# Edits to a minibinder against archaeal ribosomal protein uL11

The target was the archaeal large ribosomal subunit protein uL11.

Target sequence: MSEVTINGLIEGGKATGGPPFGPALGPLGVNINAIIAEINKKTEGFSGIKVPVKVIVDSATKSFKVEIGAPPTSALILKEIGVAAGAKAKDEVVGNITLEQVKKIAKSKEAKLYGKSIAERVNQVLGTCKSMGVNCENENPKAIIARIKSGEIKL

Starting binder: SARRLERELEKAKENFINLEGHEDEMELYFDMLVEAVKQGFQDRIFIFQFEVILEMIYEELKAEGVKKKDLRRFYKDIKKIYEEFR

In silico complex, binder last:
């Protein structure tokens, strides 16, 4: 077994030869610059978004693969509303998201959330908004969740 | 052993996977920690990878708006588990 996997969470297109990849790859004798370039190529569509990245190295042949994962829900929310970070204090509001943006995020996560209705997926995204201090439609996300559950808002 | 450390991480995961609003991030982050344990024990060159990954996760949870109390509890619990490995 000569396969080594290195995980990282990087902003799309901005991987560097620093941690987590450079120090882990150096001892393997692989072309770090080529690997970083491949990471940045595959993540160029995720500018401004933190993306999970796996680098899989065959230590015998020095070949490599780069796999990218789905961004976390919180990262997608921050990107949609254009803020750098969620709330730092209790009850702080740092931004607002539309229900359409919430649906977009919920749909992008569909494969990971097998067996959940669109309403359940949307409510999960709204829960993340609440935790981050992000209002939905200028309201507390819990109010939107309640209206979805009651059928007042239809998805 | 690595298998015991993996089990302790899986137990800790149960305490944090239901952190409201961060469930899928916690799943992702614990998967990264478990993989770092596997790599650290199978390839001693990467034994420090766990610490690098933990620090990255800490900063991301902070940026995601995880409450300071929960963030400190997460870090404390994971560091305690890691110290058993040393």
């Amino acid at each position: 077994m000569s396969e080594v996997t290195i995980n990282g969470l990087i902003e799309g297109g901005k991987a560097t030869g620093g941690p987590p990849f450079g120090p882990a790859l150096g001892p393997l004798g692989v072309n770090i610059n080529a690997i970083i370039a491949e990471i940045n190529k595959k993540t160029e569509g995720f500018s401004g978004i933190k993306v999970p990245v796996k680098v899989i190295v065959d230590s015998a042949t020095k070949s490599f693969k780069v796999e990218i994962g789905a961004p976390p829900t919180s990262a997608l929310i921050l990107k949609e509303i254009g803020v750098a970070a969620g709330a730092k204090a209790k009850d702080e509001v740092v931004g607002n998201i539309t229900l359409e943006q919430v649906k977009k995020i919920a749909k992008s996560k569909e494969a990971k959330l097998y067996g959940k209705s669109i309403a359940e997926r949307v409510n999960q995204v709204l829960g993340t908004c609440k935790s981050m201090g992000v209002n939905c439609e200028n309201e507390n996300p819990k109010a939107i969740i309640a209206r979805i559950k009651s059928g007042e808002i239809k998805l | 052993s690595a298998r015991r450390l993996e089990r302790e991480l899986e137990k800790a995961k149960e305490n944090f996977i239901n952190l409201e609003g961060h469930e899928d991030e916690m799943e992702l982050y614990f998967d990264m920690l478990v993989e770092a344990v596997k790599q650290g024990f199978q390839d001693r060159i990467f034994i420090f990878q766990f610490e690098v990954i933990l620090e990255m996760i800490y900063e991301e949870l902070k940026a995601e708006g995880v409450k300071k109390k929960d963030l400190r509890r997460f870090y404390k619990d994971i560091k305690k588990i890691y110290e058993e490995f040393r």

All structures and binding outcomes here were predicted, and none rests on an affinity measurement.

## Asp24Phe and Tyr29Phe

With Asp24Phe and Tyr29Phe, predicted binding was much weaker than for the starting template. Asp24 had hydrogen-bonded to target Thr73 and formed a salt bridge with Lys109, while Tyr29 only grazed target Leu9 and Pro72. The candidate had no reliable pose. Phenylalanine cannot replace Asp24's polar bonds, a plausible cause, although neither edit was isolated.

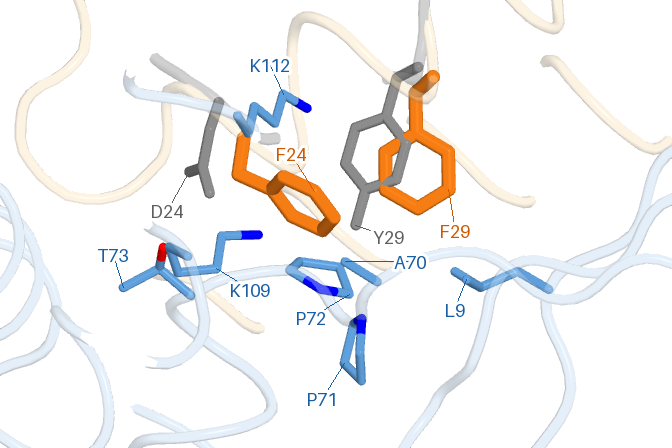
Asp24Phe and Tyr29Phe overlaid on the template's pose near target Leu9, Thr73 and Lys109, with old side chains gray, new ones orange and target residues blue. Only one of the repeated predictions is pictured each time, with dashes for its possible hydrogen bonds; only those that persist from model to model count as bonds in the text.

## Glu23Asp and Phe46Leu

The Glu23Asp and Phe46Leu candidate came out behind in the prediction. Glu23 had no consistent target contact, whereas Phe46 rested against target Val4, Ala24 and Leu28. The candidate could not be placed confidently, so neither edit could be blamed.

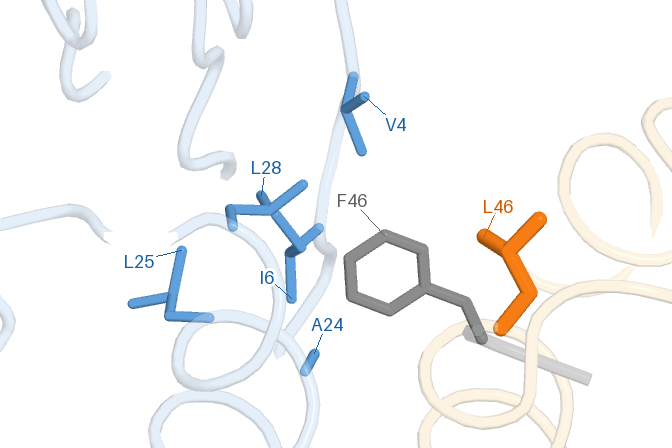
Phe46Leu overlaid on the template's pose beside target Val4, Ala24 and Leu28.

## His22Tyr

His22Tyr made predicted binding stronger. In a binder loop, His22 had touched and hydrogen-bonded to target Ser131. Tyrosine lost that bond but lay against both Ser131 and Met132, suggesting that its larger ring suited the nonpolar methionine. Packing elsewhere shifted, with gains and losses. This candidate became the template.

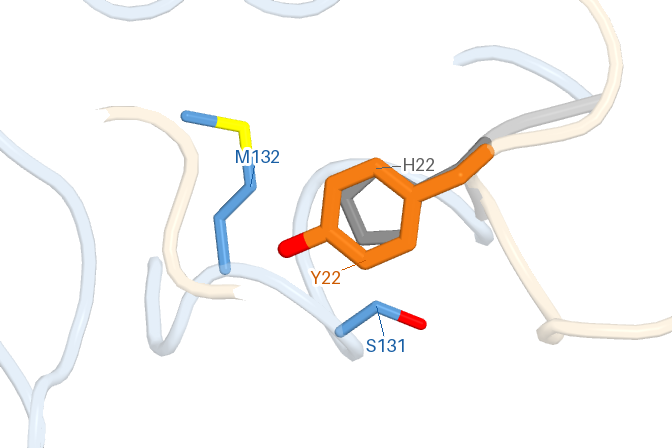
His22Tyr beside target Ser131 and Met132.

## Tyr22His and Leu28Phe

Combining Tyr22His with Leu28Phe gave a design expected to be a much weaker binder. No dependable pose emerged. Because the starting design had docked with His22, suspicion fell on binder position 28, where leucine had fitted against target Pro52 and Pro72 and phenylalanine may have been too bulky.

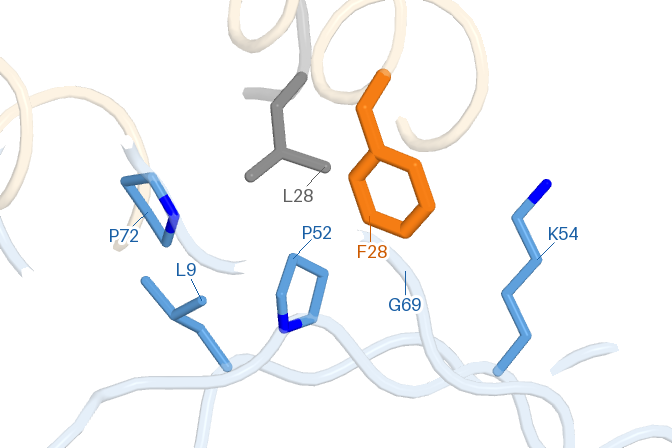
Leu28Phe near target Pro52 and Pro72.

## Leu28Glu and Tyr82Met

Leu28Glu with Tyr82Met fell far behind in the prediction, and its placement was uncertain. Glutamate would bring a charge to the nonpolar target prolines that Leu28 had covered, which is probably unfavorable. Tyr82 had no lasting target contact, but its replacement could have affected the binder's fold.

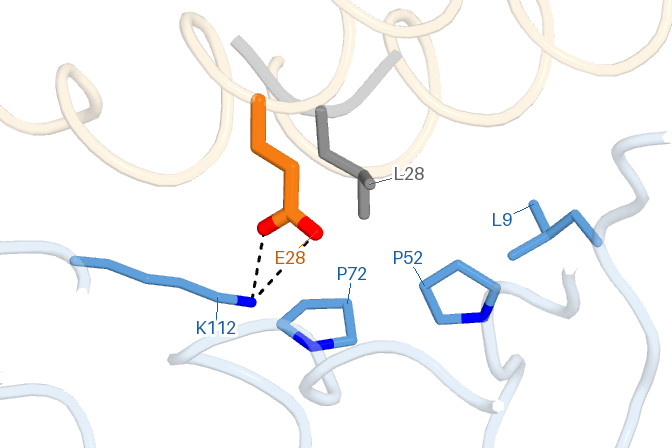
Leu28Glu near target Pro52 and Pro72.

## Glu25Pro and Glu60Arg

Predicted binding was much weaker after Glu25Pro and Glu60Arg. Glu25 had touched target Pro72 and hydrogen-bonded to the side chain and backbone of Ser74. Glu60 had lain against target Leu9 and paired with Lys50. Proline could distort the binder's second helix and arginine could repel Lys50, so either might explain why no convincing complex formed.

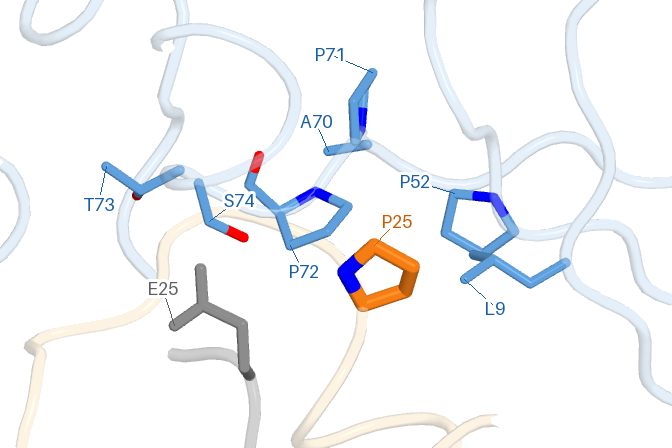
Glu25Pro overlaid on the template's pose near target Pro72 and Ser74.

## Glu20Asp and Asp24His

The candidate carrying Glu20Asp and Asp24His was expected to be a weaker binder. Binder residue 20 kept its backbone hydrogen bond to target Ser131. His24 hydrogen-bonded to target Lys109 and Tyr114 and leaned on Tyr114, but the salt bridge and the bonds to Thr73 were gone. The new contacts may not have compensated for the missing carboxylate.

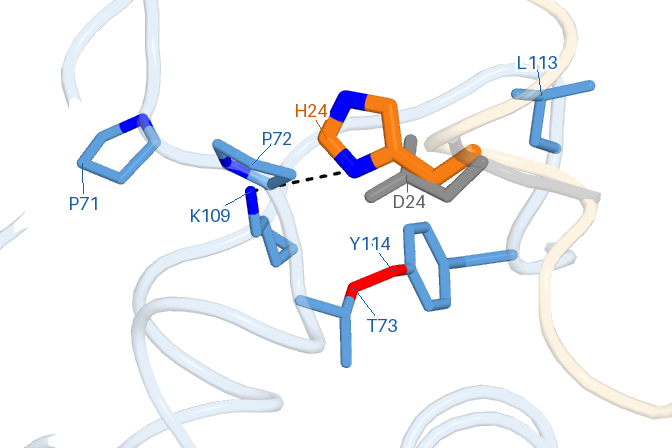
Asp24His among target Thr73, Lys109 and Tyr114.

## Glu20Tyr and Gln39Asp

Glu20Tyr together with Gln39Asp came out far behind in the prediction, with no trustworthy pose. Glu20 had bonded to target Ser131 through its backbone, which tyrosine could in principle also do. Gln39 had touched target Val4, a nonpolar neighbor that a short, charged aspartate might suit poorly. The cause remained unresolved.

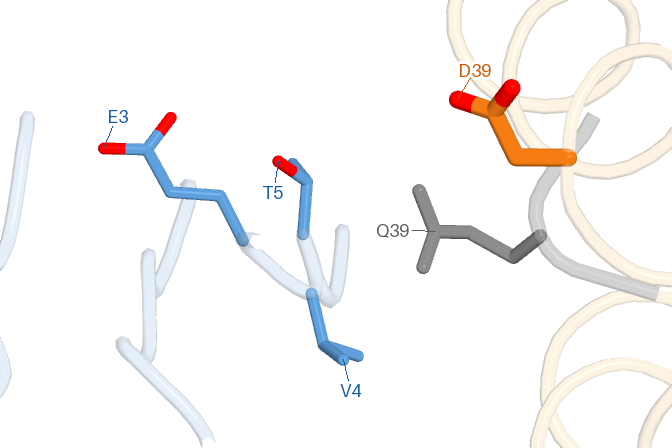
Gln39Asp overlaid on the template's pose near target Glu3, Val4 and Thr5.

## Tyr22Phe and Glu64Met

Tyr22Phe and Glu64Met left predicted binding about the same. Phe22 retained the contacts with target Ser131 and Met132 and added Thr128. Met64 still touched target Ser74 but lost glutamate's hydrogen bond to it. Either both polar groups were dispensable here or the effects canceled, and the template was kept.

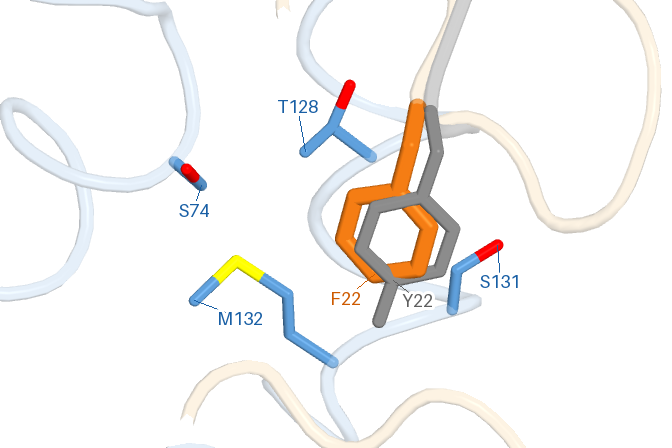
Tyr22Phe beside target Thr128, Ser131 and Met132.

## Ala63Ile

Ala63Ile came out roughly level in the prediction. Isoleucine preserved the backbone-to-backbone hydrogen bond with target Gly86 and added contact with Ala85. That loop evidently had room for a larger side chain, but the edit brought no clear gain and was not retained.

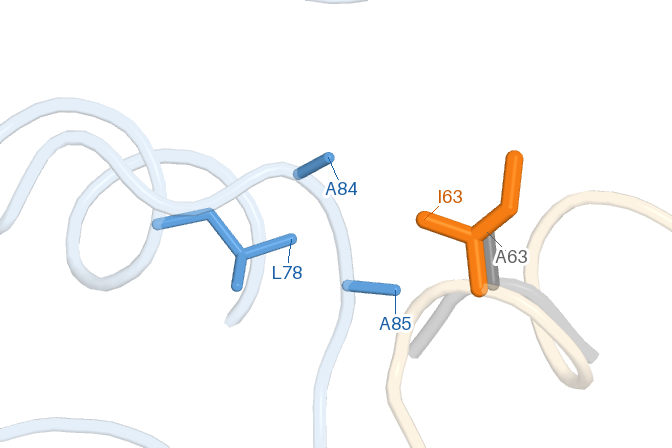
Ala63Ile near target Leu78, Ala84 and Ala85.

## Phe46Ile and Ile53Ser

Predicted binding was weaker with Phe46Ile and Ile53Ser. Ile46 lost phenylalanine's contacts with target Val4 and Leu28, and neighboring binder Ile45 left target Pro27. Ser53 made no regular contact where isoleucine had brushed target Asn7. Binder Met32 and Met56 gained some packing, apparently too little to offset these losses.

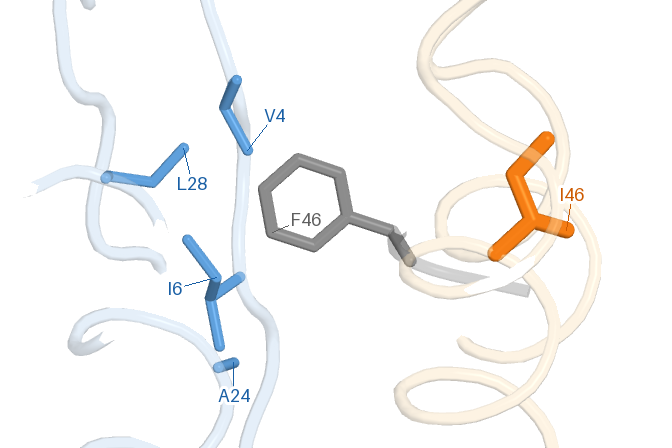
Phe46Ile near target Val4, Ala24 and Leu28.

## Asp24Gly and Gln39Gly

Asp24Gly with Gln39Gly was expected to be a much weaker binder, and its docking was unreliable. The edits removed the side chains that had engaged target Thr73 and Lys109 (Asp24) and Val4 (Gln39). Glycine also favors helices poorly, so the binder's second helix may have loosened.

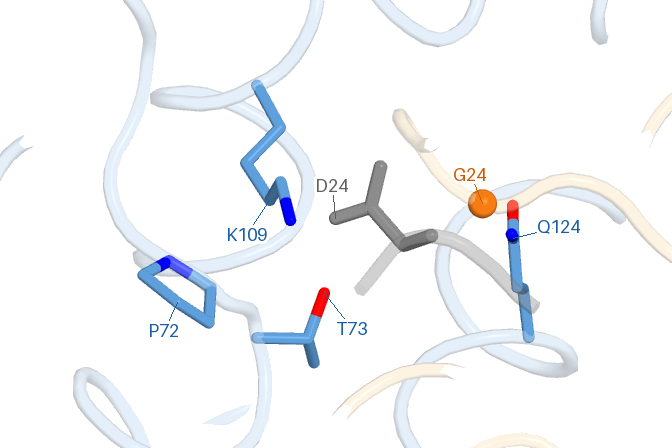
Asp24Gly near target Thr73 and Lys109.

## Ala63Ile and Glu64Ile

Ala63Ile paired with Glu64Ile came out ahead in the prediction. Ile63 again touched target Ala85 and kept the backbone bond to Gly86. Ile64 lay against target Ser74 without glutamate's hydrogen bond, and binder Tyr22 gained contact with target Thr128. Since Ala63Ile alone had been neutral, the gain appeared to need Ile64, by itself or with its neighbor. Both edits entered the template.

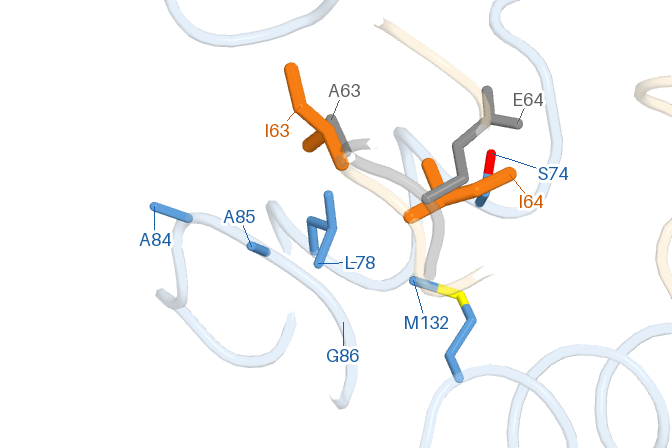
Ala63Ile and Glu64Ile near target Ser74, Leu78, Ala85 and Gly86.

## Phe46Leu

Phe46Leu alone left predicted binding essentially unchanged and was not adopted. Leucine kept the contact with target Val4 but not Leu28, and binder Asp24 lost some packing against target Thr73. This tolerance suggested that the earlier setback with Leu46 involved Glu23Asp or the different template.

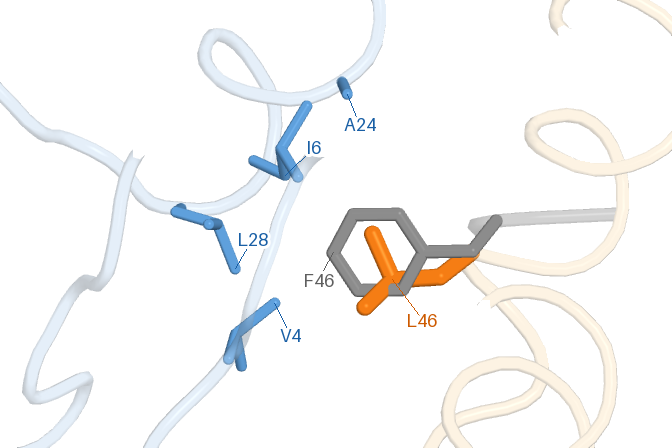
Phe46Leu beside target Val4 and Leu28.

## Tyr22Phe and Ile64Met

The Tyr22Phe and Ile64Met candidate was expected to be a weaker binder. Phe22 still touched target Thr128, Ser131 and Met132, but lacked the hydrogen bond that Tyr22 made to the Ser131 backbone in this template. Met64 still met target Ser74, while binder Asp24 again lost packing against Thr73. Phe22 and Met64 had been neutral when replacing tyrosine and glutamate, so this decline may have reflected giving up Ile64, although the hydroxyl could also have mattered.

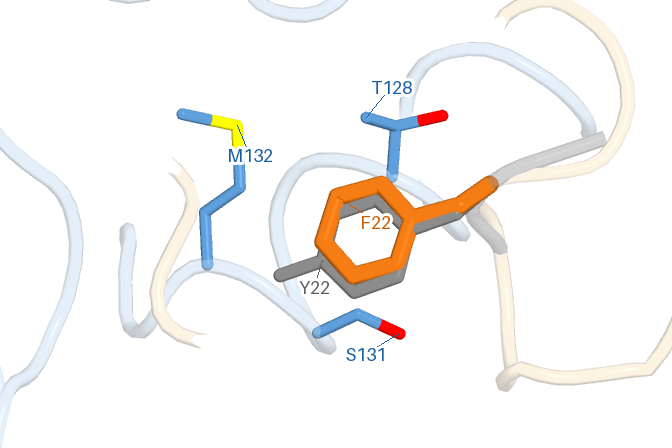
Tyr22Phe against target Thr128, Ser131 and Met132.

## Leu19Tyr

Leu19Tyr made predicted binding much weaker and left the pose in doubt. Leu19 had no persistent target contact, so contacts did not explain the result. Tyrosine may have disturbed the binder loop that carries residues 20 to 22.

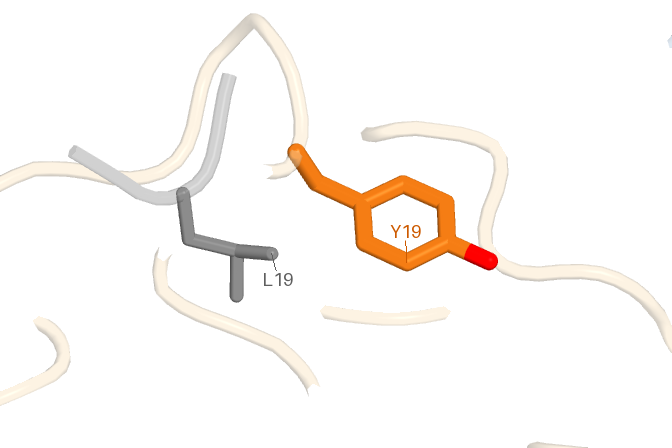
Leu19Tyr, with no target residue close enough to be drawn.

## Asp24Glu and Val37Leu

With Asp24Glu and Val37Leu, predicted binding was stronger. Glu24 kept the hydrogen bonds to target Thr73 and the salt bridge with Lys109, and its longer side chain rested against Pro72 rather than Thr73. A few other contacts lapsed, including binder Tyr22 with target Thr128 and binder Leu28 with target Pro72. Neither valine nor leucine at binder position 37 steadily touched the target, but an effect through the fold could not be excluded. Both edits were kept.

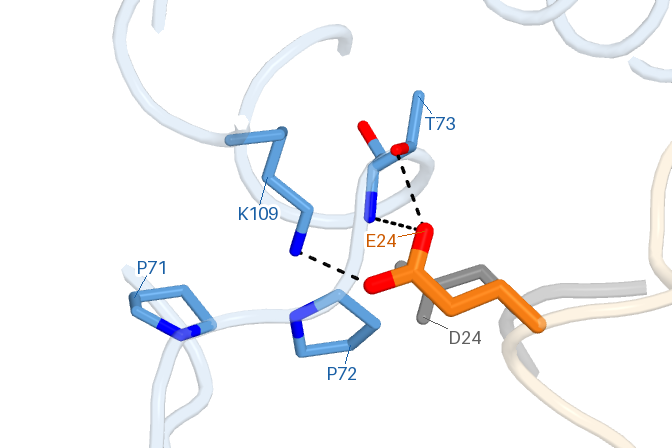
Asp24Glu beside target Pro72, Thr73 and Lys109.

## The resulting design and the target's preferences

The best design carried His22Tyr, Asp24Glu, Val37Leu, Ala63Ile and Glu64Ile. It came out far ahead of the start in the prediction, with a confidently modelled interface.

Final binder: SARRLERELEKAKENFINLEGYEEEMELYFDMLVEALKQGFQDRIFIFQFEVILEMIYEELKIIGVKKKDLRRFYKDIKKIYEEFR

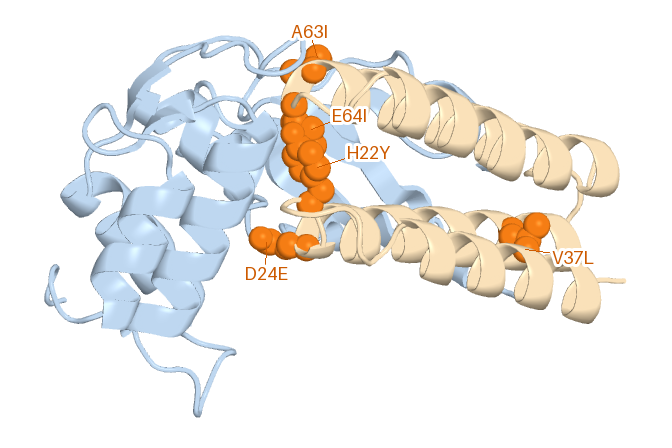
The whole final complex, with the target pale blue, the binder pale orange and the side chains that differ from the start as orange spheres.

The predictions favored an aromatic ring at binder position 22 against target Ser131 and Met132, and a carboxylate at 24 for target Thr73 and Lys109. They also favored leucine at 28 against target Pro52, and isoleucines together at 63 and 64 against target Ala85 and Ser74. Position 46 accepted phenylalanine or, in a later template, leucine beside target Val4.

The modelled interface also used binder Glu25 at target Ser74, Glu60 at Lys50 and Gln39 at Val4 and Thr5. Binder Glu35 paired with target Lys54, and Met56 covered target Gly8, Leu9 and Pro20. None of these was edited in isolation.

The predictions disfavored tyrosine at binder position 19. They also disfavored candidates that removed the acid at 24, put phenylalanine or glutamate at 28, introduced proline or glycine into the second helix, or reversed the charge at 60, although each of those edits came paired with another.